Q: The target is a YgaB-like family protein from Geobacillus: MAMEHAWTNVGDEALFLQQEMERCEEITRQLDELEREAPTAALREEVRQMKREVEAIRRAFLGQMAPGV

The starting binder is an antibody Fv: VH: EVQLVESGGGLVQPGGSLRLSCAASGFTISLRFMNWVRQAPGKGLEWVGQIFHVGKYVTTHYAESVKGRFTISRDDSKNSLYLQMNSLKTEDTAVYYCARFKFVNYLFDYWGQGTTVTVSS VL: DIVMTQTPLSLSVTPGQPASISCKSSQSLSLFGGRTLLNWVLQKPGQSPQRLIYEASKRDSGVPDRFSGSGSGTDFTLKISRVEAEDVGVYYCMQIFLPPTFGQGTKLEIK

This is the structural model for those sequences.
């Protein structure tokens, strides 16, 4: 994905994770709309698959932040 | 089955332009991050750029070596990815691959067979 | 940009023997909780690149279990426990942060 900062310290990693979380939220909003508008069941299922992939990334990032915080 | 087929390569003089195409099948191209990667003769792989565009969410990124000269676009009605290459230099000579990025795995999971661009006088 | 350095640049291996390829990154590729944004890619002679390993150690589907990846942070290794003739090609490590970058490649040959 897009990396806007180097991975040289804890602050840079936290910023990367926050940016990735925000990106996941934006993509999910667009996929929600596309799912509602999908003209075929095949496209709708493909959209749902992508939504599941984005949610898996979001959960992985949240899980890494939650147990230690 | 997922397939990526590049086309449009050829011989072009320095300073010229060329447009490459990548036809995608087996998936909807607008739902994936799509990339161009190139390989100069006898050399390793070099990433060229990436596009993702779903709804109002749009990102494009380019390698510094091609920024300002190359433009990635796509045509969702043809399920195809494009690379417009302008102001070509001899160092742009390479086989050009399109590649799909699977976001959940952070994985470049499918690659086309490539199309060859030769920039020579 | 993150620089990826592979060693050795070429390997000549007797069939049935192990092979090991090292990849080092100029910056850490690990996220919180141990996800590591490192792929291994194989390019067989005359073919396009193909996926092999993702997240440093996970084999993609269809990849034989004689291939294994390991490492974290900045140091990574690809091992082939018993090299076969079809393993010939160039192996690249690739980091996934933007811009993605590749190692120089390691050419594996059979003696």

Where do they meet?

A: Mostly along the target's helices. The heavy chain covers target I27, M50 and I57, with polar links to Q30, E46 and E53, while the light chain meets target E13, F16 and Q64. Numbering is sequential along each chain, and residues not marked heavy or light are the target's. All structures and binding effects here are computed, not measured.

Q: What does heavy G55R + light F32S do?

A: The predicted effect is strongly positive, and this candidate becomes the running best. Heavy G55 only grazes Q30, whereas arginine hydrogen-bonds to it, lies against E33 and L34, and forms a salt bridge with E37. Light S32 gives up the phenylalanine's packing and bond to Q64, but adds a second hydrogen bond to E13. Both plausibly suit these acidic patches, though they arrive together and the pose shifts, so neither earns sole credit.

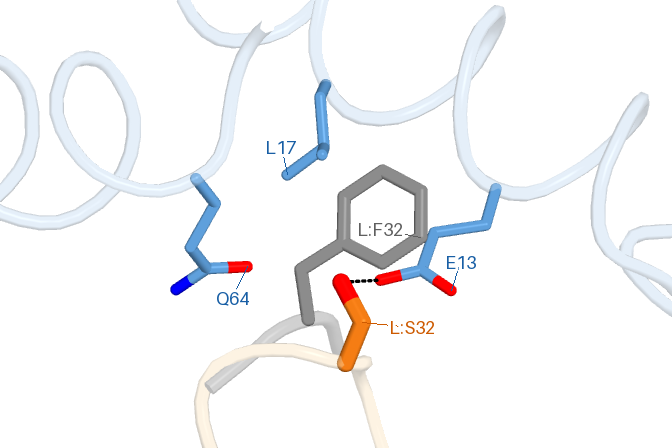
Light F32S, with the old side chain gray, the new one orange, and target E13, L17 and Q64 blue. Throughout, dashed lines are the polar contacts of just the one model drawn; the text counts only contacts that most of the models share.

Q: And light S32R + light F97T on top of that?

A: The predicted effect is negative. Arginine trades serine's side-chain hydrogen bond for a salt bridge with E13, but threonine loses the ring's contact with F16, and heavy V104 leaves I57. Lost hydrophobic packing may outweigh the new charge pair.

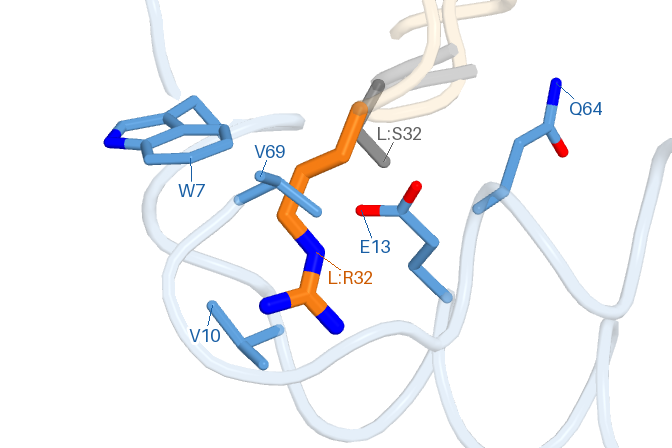
Light S32R with target W7, V10, E13 and Q64.

Q: What about light R35H + light L98I?

A: This comes out negative in the prediction. Histidine rests on A60, where arginine skims I57, A60 and F61, and isoleucine firms up a marginal contact with W7. These contacts do not explain the setback.

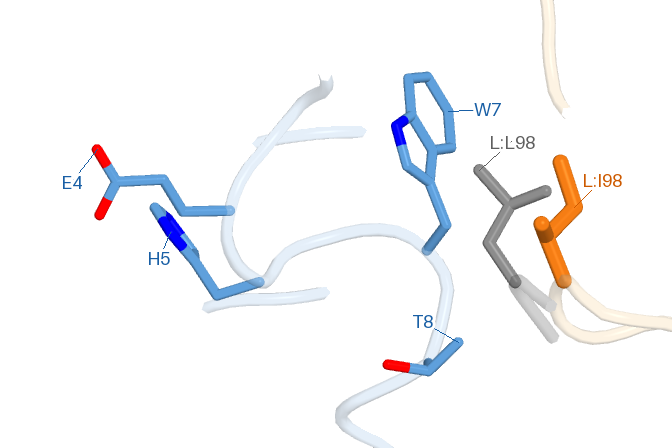
Light L98I with target E4, H5, W7 and T8.

Q: How does light L31I + light F97M + light L98Y fare?

A: Its predicted effect is negative. Light L31 lies against E13, F16 and F61, but isoleucine, branching nearer the backbone, keeps only F61. Methionine still meets F16, tyrosine finds no stable partner, and heavy V104 loses I57. Thinner packing is a possible cause.

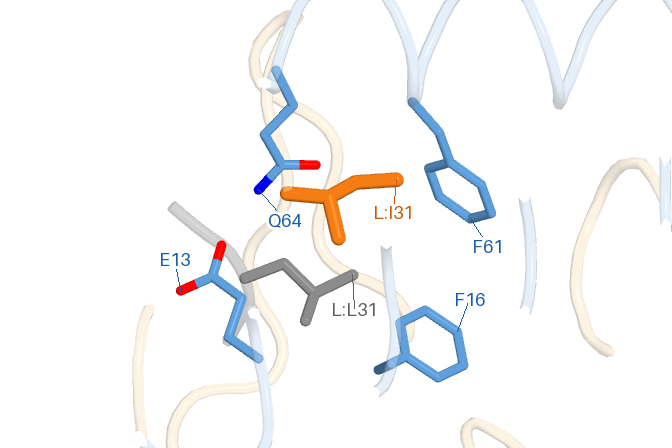
Light L31I with target E13, F16, F61 and Q64.

Q: And heavy F52W + light G33A + light F97P?

A: The prediction is negative. Tryptophan keeps the phenylalanine's partners, I27 and M50. Alanine turns a glancing touch on Q64 into packing and a backbone hydrogen bond, and proline adds V10 to F16. Elsewhere, contacts form with W7 and M50 while heavy V104 loses I57, so the contacts offer no clear reason.

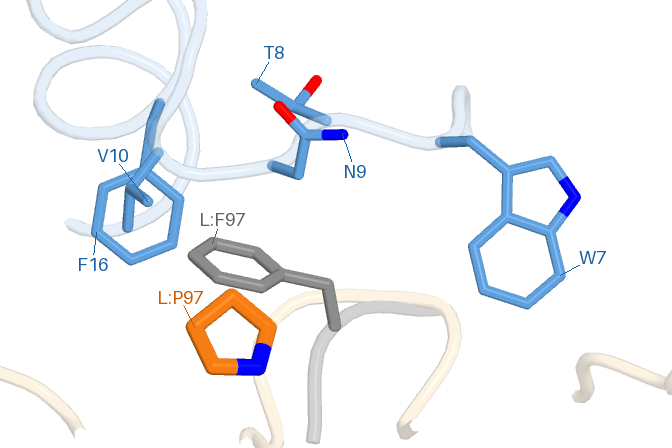
Light F97P with target W7, V10 and F16.

Q: What happens with heavy Y57I + light L31H?

A: The predicted effect is strongly negative. The binder cannot be placed reliably, so its new contacts are unknown. The replacements remove a ring lying across R23, E26 and I27 and put a polar side chain where leucine meets F16 and F61. Either could be responsible.

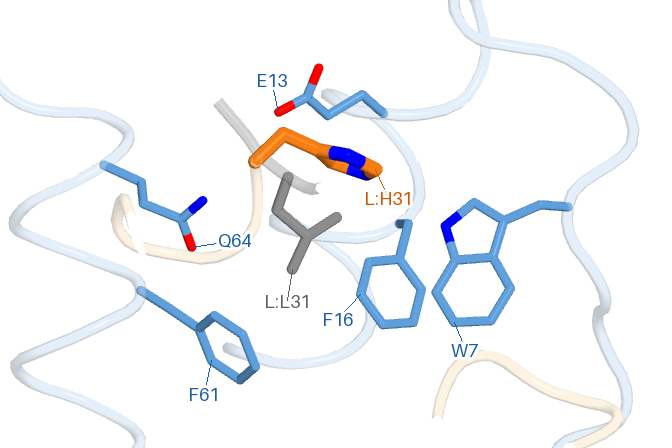
Light L31H with target E13, F16, F61 and Q64.

Q: And heavy R32H + light Q27T?

A: A large negative effect is predicted. Histidine, shorter and mostly uncharged, loses the arginine's salt bridge with E53. Threonine sits closer against T8 than glutamine does, and light L37 gains F16. The broken charge pair is the likelier cause, though it is not isolated.

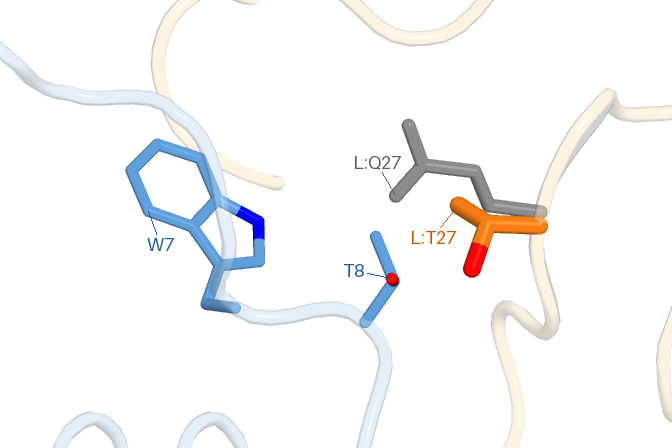
Light Q27T with target W7 and T8.

Q: What about light R35F + light F97Y + light L98F?

A: The predicted effect is positive, and all three carry forward into the running best. Where arginine only skims the surface, light F35 packs against I57, A60, F61 and Q64, with a backbone hydrogen bond to Q64. A ring plausibly suits this largely nonpolar patch better than a charge. Light Y97 keeps F16, and light F98 settles onto W7, as do heavy W47 and heavy H61. Heavy V104 loses I57 here too, so that loss need not spoil a candidate.

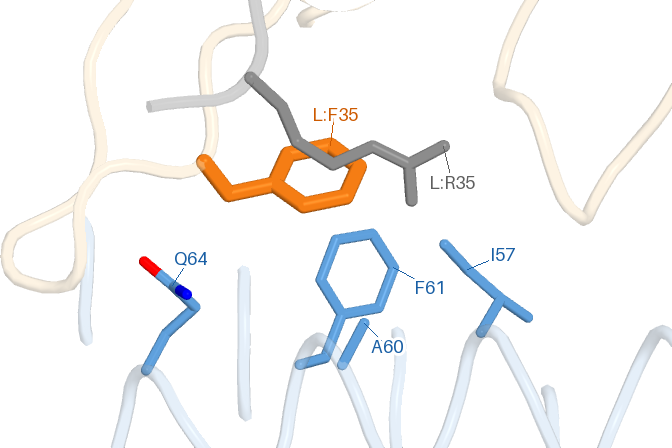
Light R35F with target I57, A60, F61 and Q64.

Q: From there, what does heavy T28Y + heavy Q50I + light L31Y do?

A: It has a strongly negative predicted effect, and no trustworthy pose emerges. Beforehand, heavy T28 hydrogen-bonds to E46 and touches L43, heavy Q50 brushes W7 and R23, and light L31 nestles among E13, F16, F61 and Q64. The bulky tyrosines may not fit, but the blame cannot be divided.

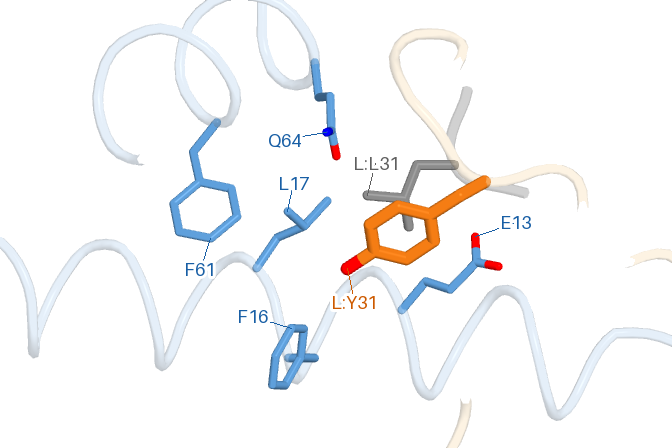
Light L31Y with target E13, F16, F61 and Q64.

Q: And heavy V104A + light F35Y?

A: The predicted effect is neutral, so the running best stands. Alanine touches E53 as valine does, and tyrosine keeps all the phenylalanine's contacts, suggesting room for a hydroxyl.

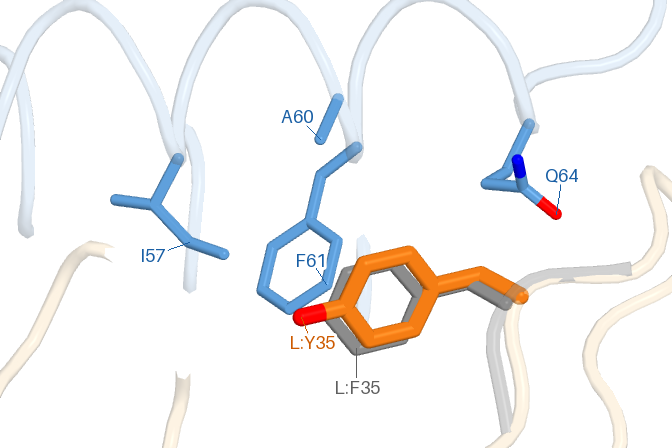
Light F35Y with target I57, A60, F61 and Q64.

Q: How about light S30T + light F35Y?

A: Essentially no change is predicted. Threonine drops serine's faint contact with E13. Tyrosine holds F61 and Q64 but here misses I57 and A60, while contacts appear elsewhere with A6 and W7.

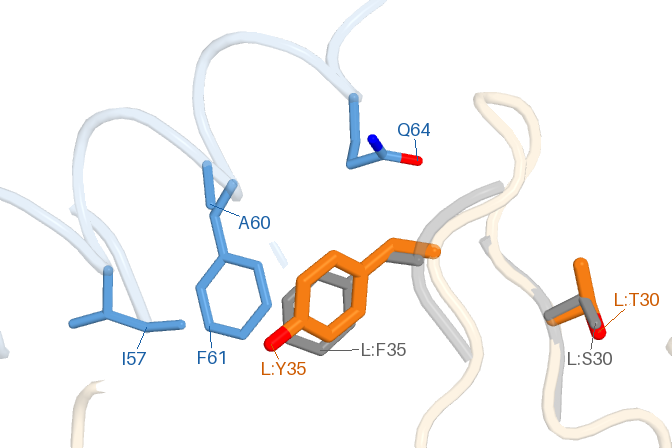
Light F35Y and light S30T with target I57, A60, F61 and Q64.

Q: And heavy V104A + light S30T?

A: This is also neutral in the prediction. Alanine retains E53, and threonine, like serine, hardly reaches E13. Neither position seems sensitive to these small changes in size.

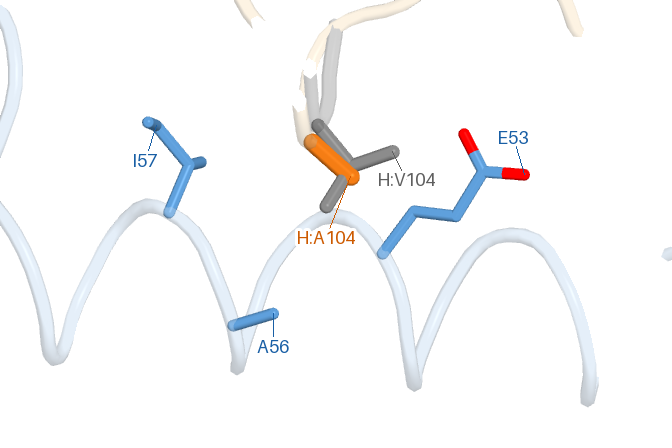
Heavy V104A with target E53, A56 and I57.

Q: What does heavy V104A + light Q27S + light F98M give?

A: A neutral predicted effect. Alanine again keeps E53, and serine stays at the fringe near V10, as glutamine does. Methionine takes over the ring's contact with W7, so a flexible hydrophobic side chain appears adequate there.

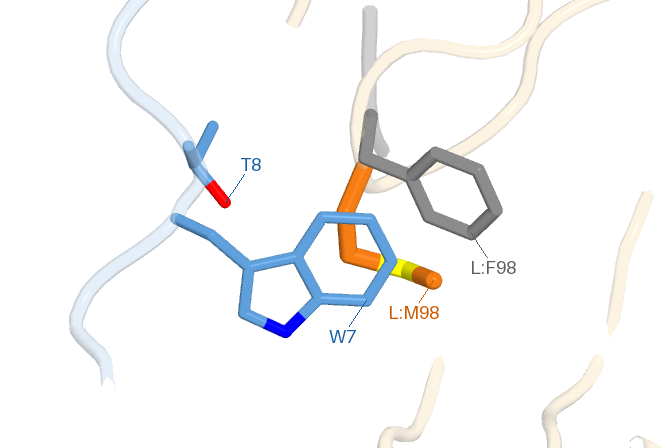
Light F98M with target W7 and T8.

Q: And heavy F103Y + heavy V104A + light F98P?

A: The prediction stays about level. Tyrosine keeps the packing against C24, V54 and I57 and adds hydrogen bonds to E20 and R23. Alanine holds E53, and proline meets W7 and F16, although light P99 loses W7. The new bonds may only repay the cost of stripping water from polar groups.

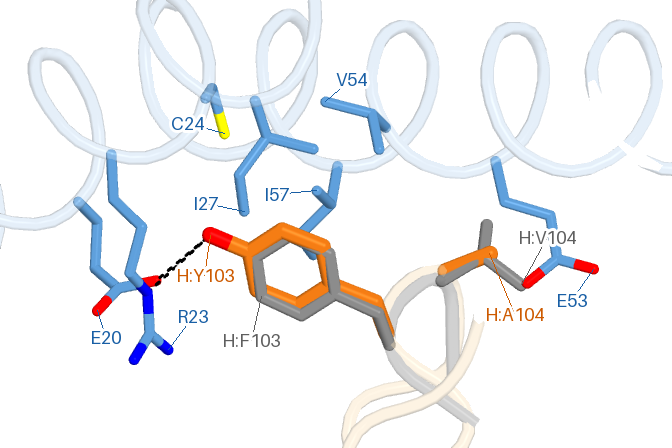
Heavy F103Y and heavy V104A with target E20, R23, C24, E53, V54 and I57.

Q: What about heavy F103L + light D60A + light F98Q?

A: The effect is predicted to be neutral. Leucine keeps I57 but loses C24 and V54, glutamine touches V10 instead of W7, and light position 60 has no stable contact either way. Heavy Q50 picks up W7, but the contacts do not clearly explain why losing two rings costs so little.

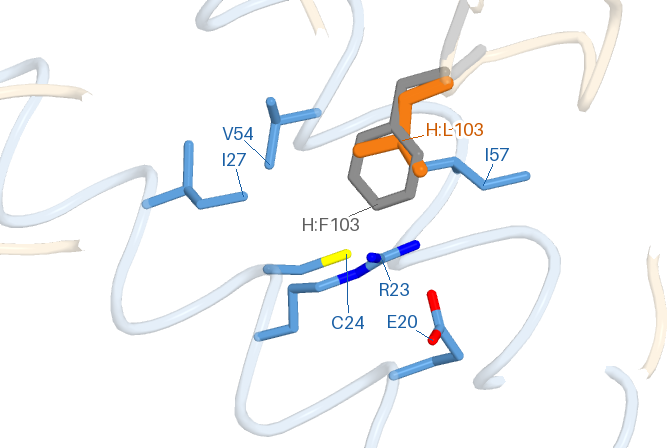
Heavy F103L with target C24, I27, V54 and I57.

Q: And heavy L31M + heavy V58F + light G33T?

A: Here the predicted effect is negative. Methionine adds L34 to the leucine's partners, E46 and V47, while phenylalanine loses valine's slight touch on M3. Threonine hydrogen-bonds to the F61 backbone and packs against F61 and L62, but the backbone bonds from light positions 33 to 35 to Q64 all vanish. A branched residue in place of glycine may distort this loop.

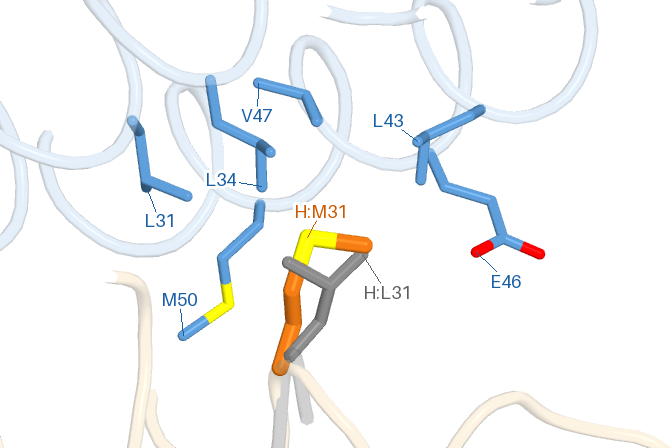
Heavy L31M with target L34, E46, V47 and M50.

Q: Which design comes out best overall?

A: The one carrying heavy G55R + light F32S + light R35F + light F97Y + light L98F. It is predicted to be far better than the start, with a confidently modelled interface: VH: EVQLVESGGGLVQPGGSLRLSCAASGFTISLRFMNWVRQAPGKGLEWVGQIFHVRKYVTTHYAESVKGRFTISRDDSKNSLYLQMNSLKTEDTAVYYCARFKFVNYLFDYWGQGTTVTVSS VL: DIVMTQTPLSLSVTPGQPASISCKSSQSLSLSGGFTLLNWVLQKPGQSPQRLIYEASKRDSGVPDRFSGSGSGTDFTLKISRVEAEDVGVYYCMQIYFPPTFGQGTKLEIK

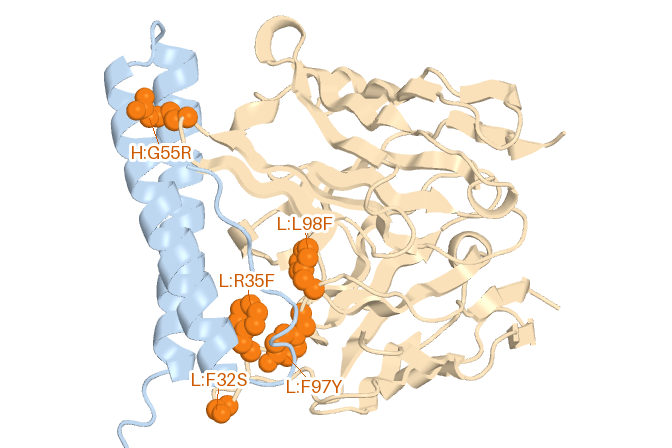
The whole final complex, with the target pale blue, the binder pale orange, and side chains that differ from the start as orange spheres.

Q: What does this target want from a binder?

A: The predictions favor polar partners for its glutamates: arginine at heavy 55 for E37 and at heavy 32 for E53, threonine at heavy 28 for E46, and serine at light 32 for E13. Over its nonpolar patches they favor heavy Y57 on I27, light L31 against F16 and F61, and rings at light 35 and light 97. Heavy 103, heavy 104 and light 98 tolerate several side chains.

They disfavor candidates that replace light L31, break the E53 salt bridge or pull the light loop's backbone off Q64, and extra contacts alone promise no gain. Because the replacements come in groups, each preference for a single position remains an inference.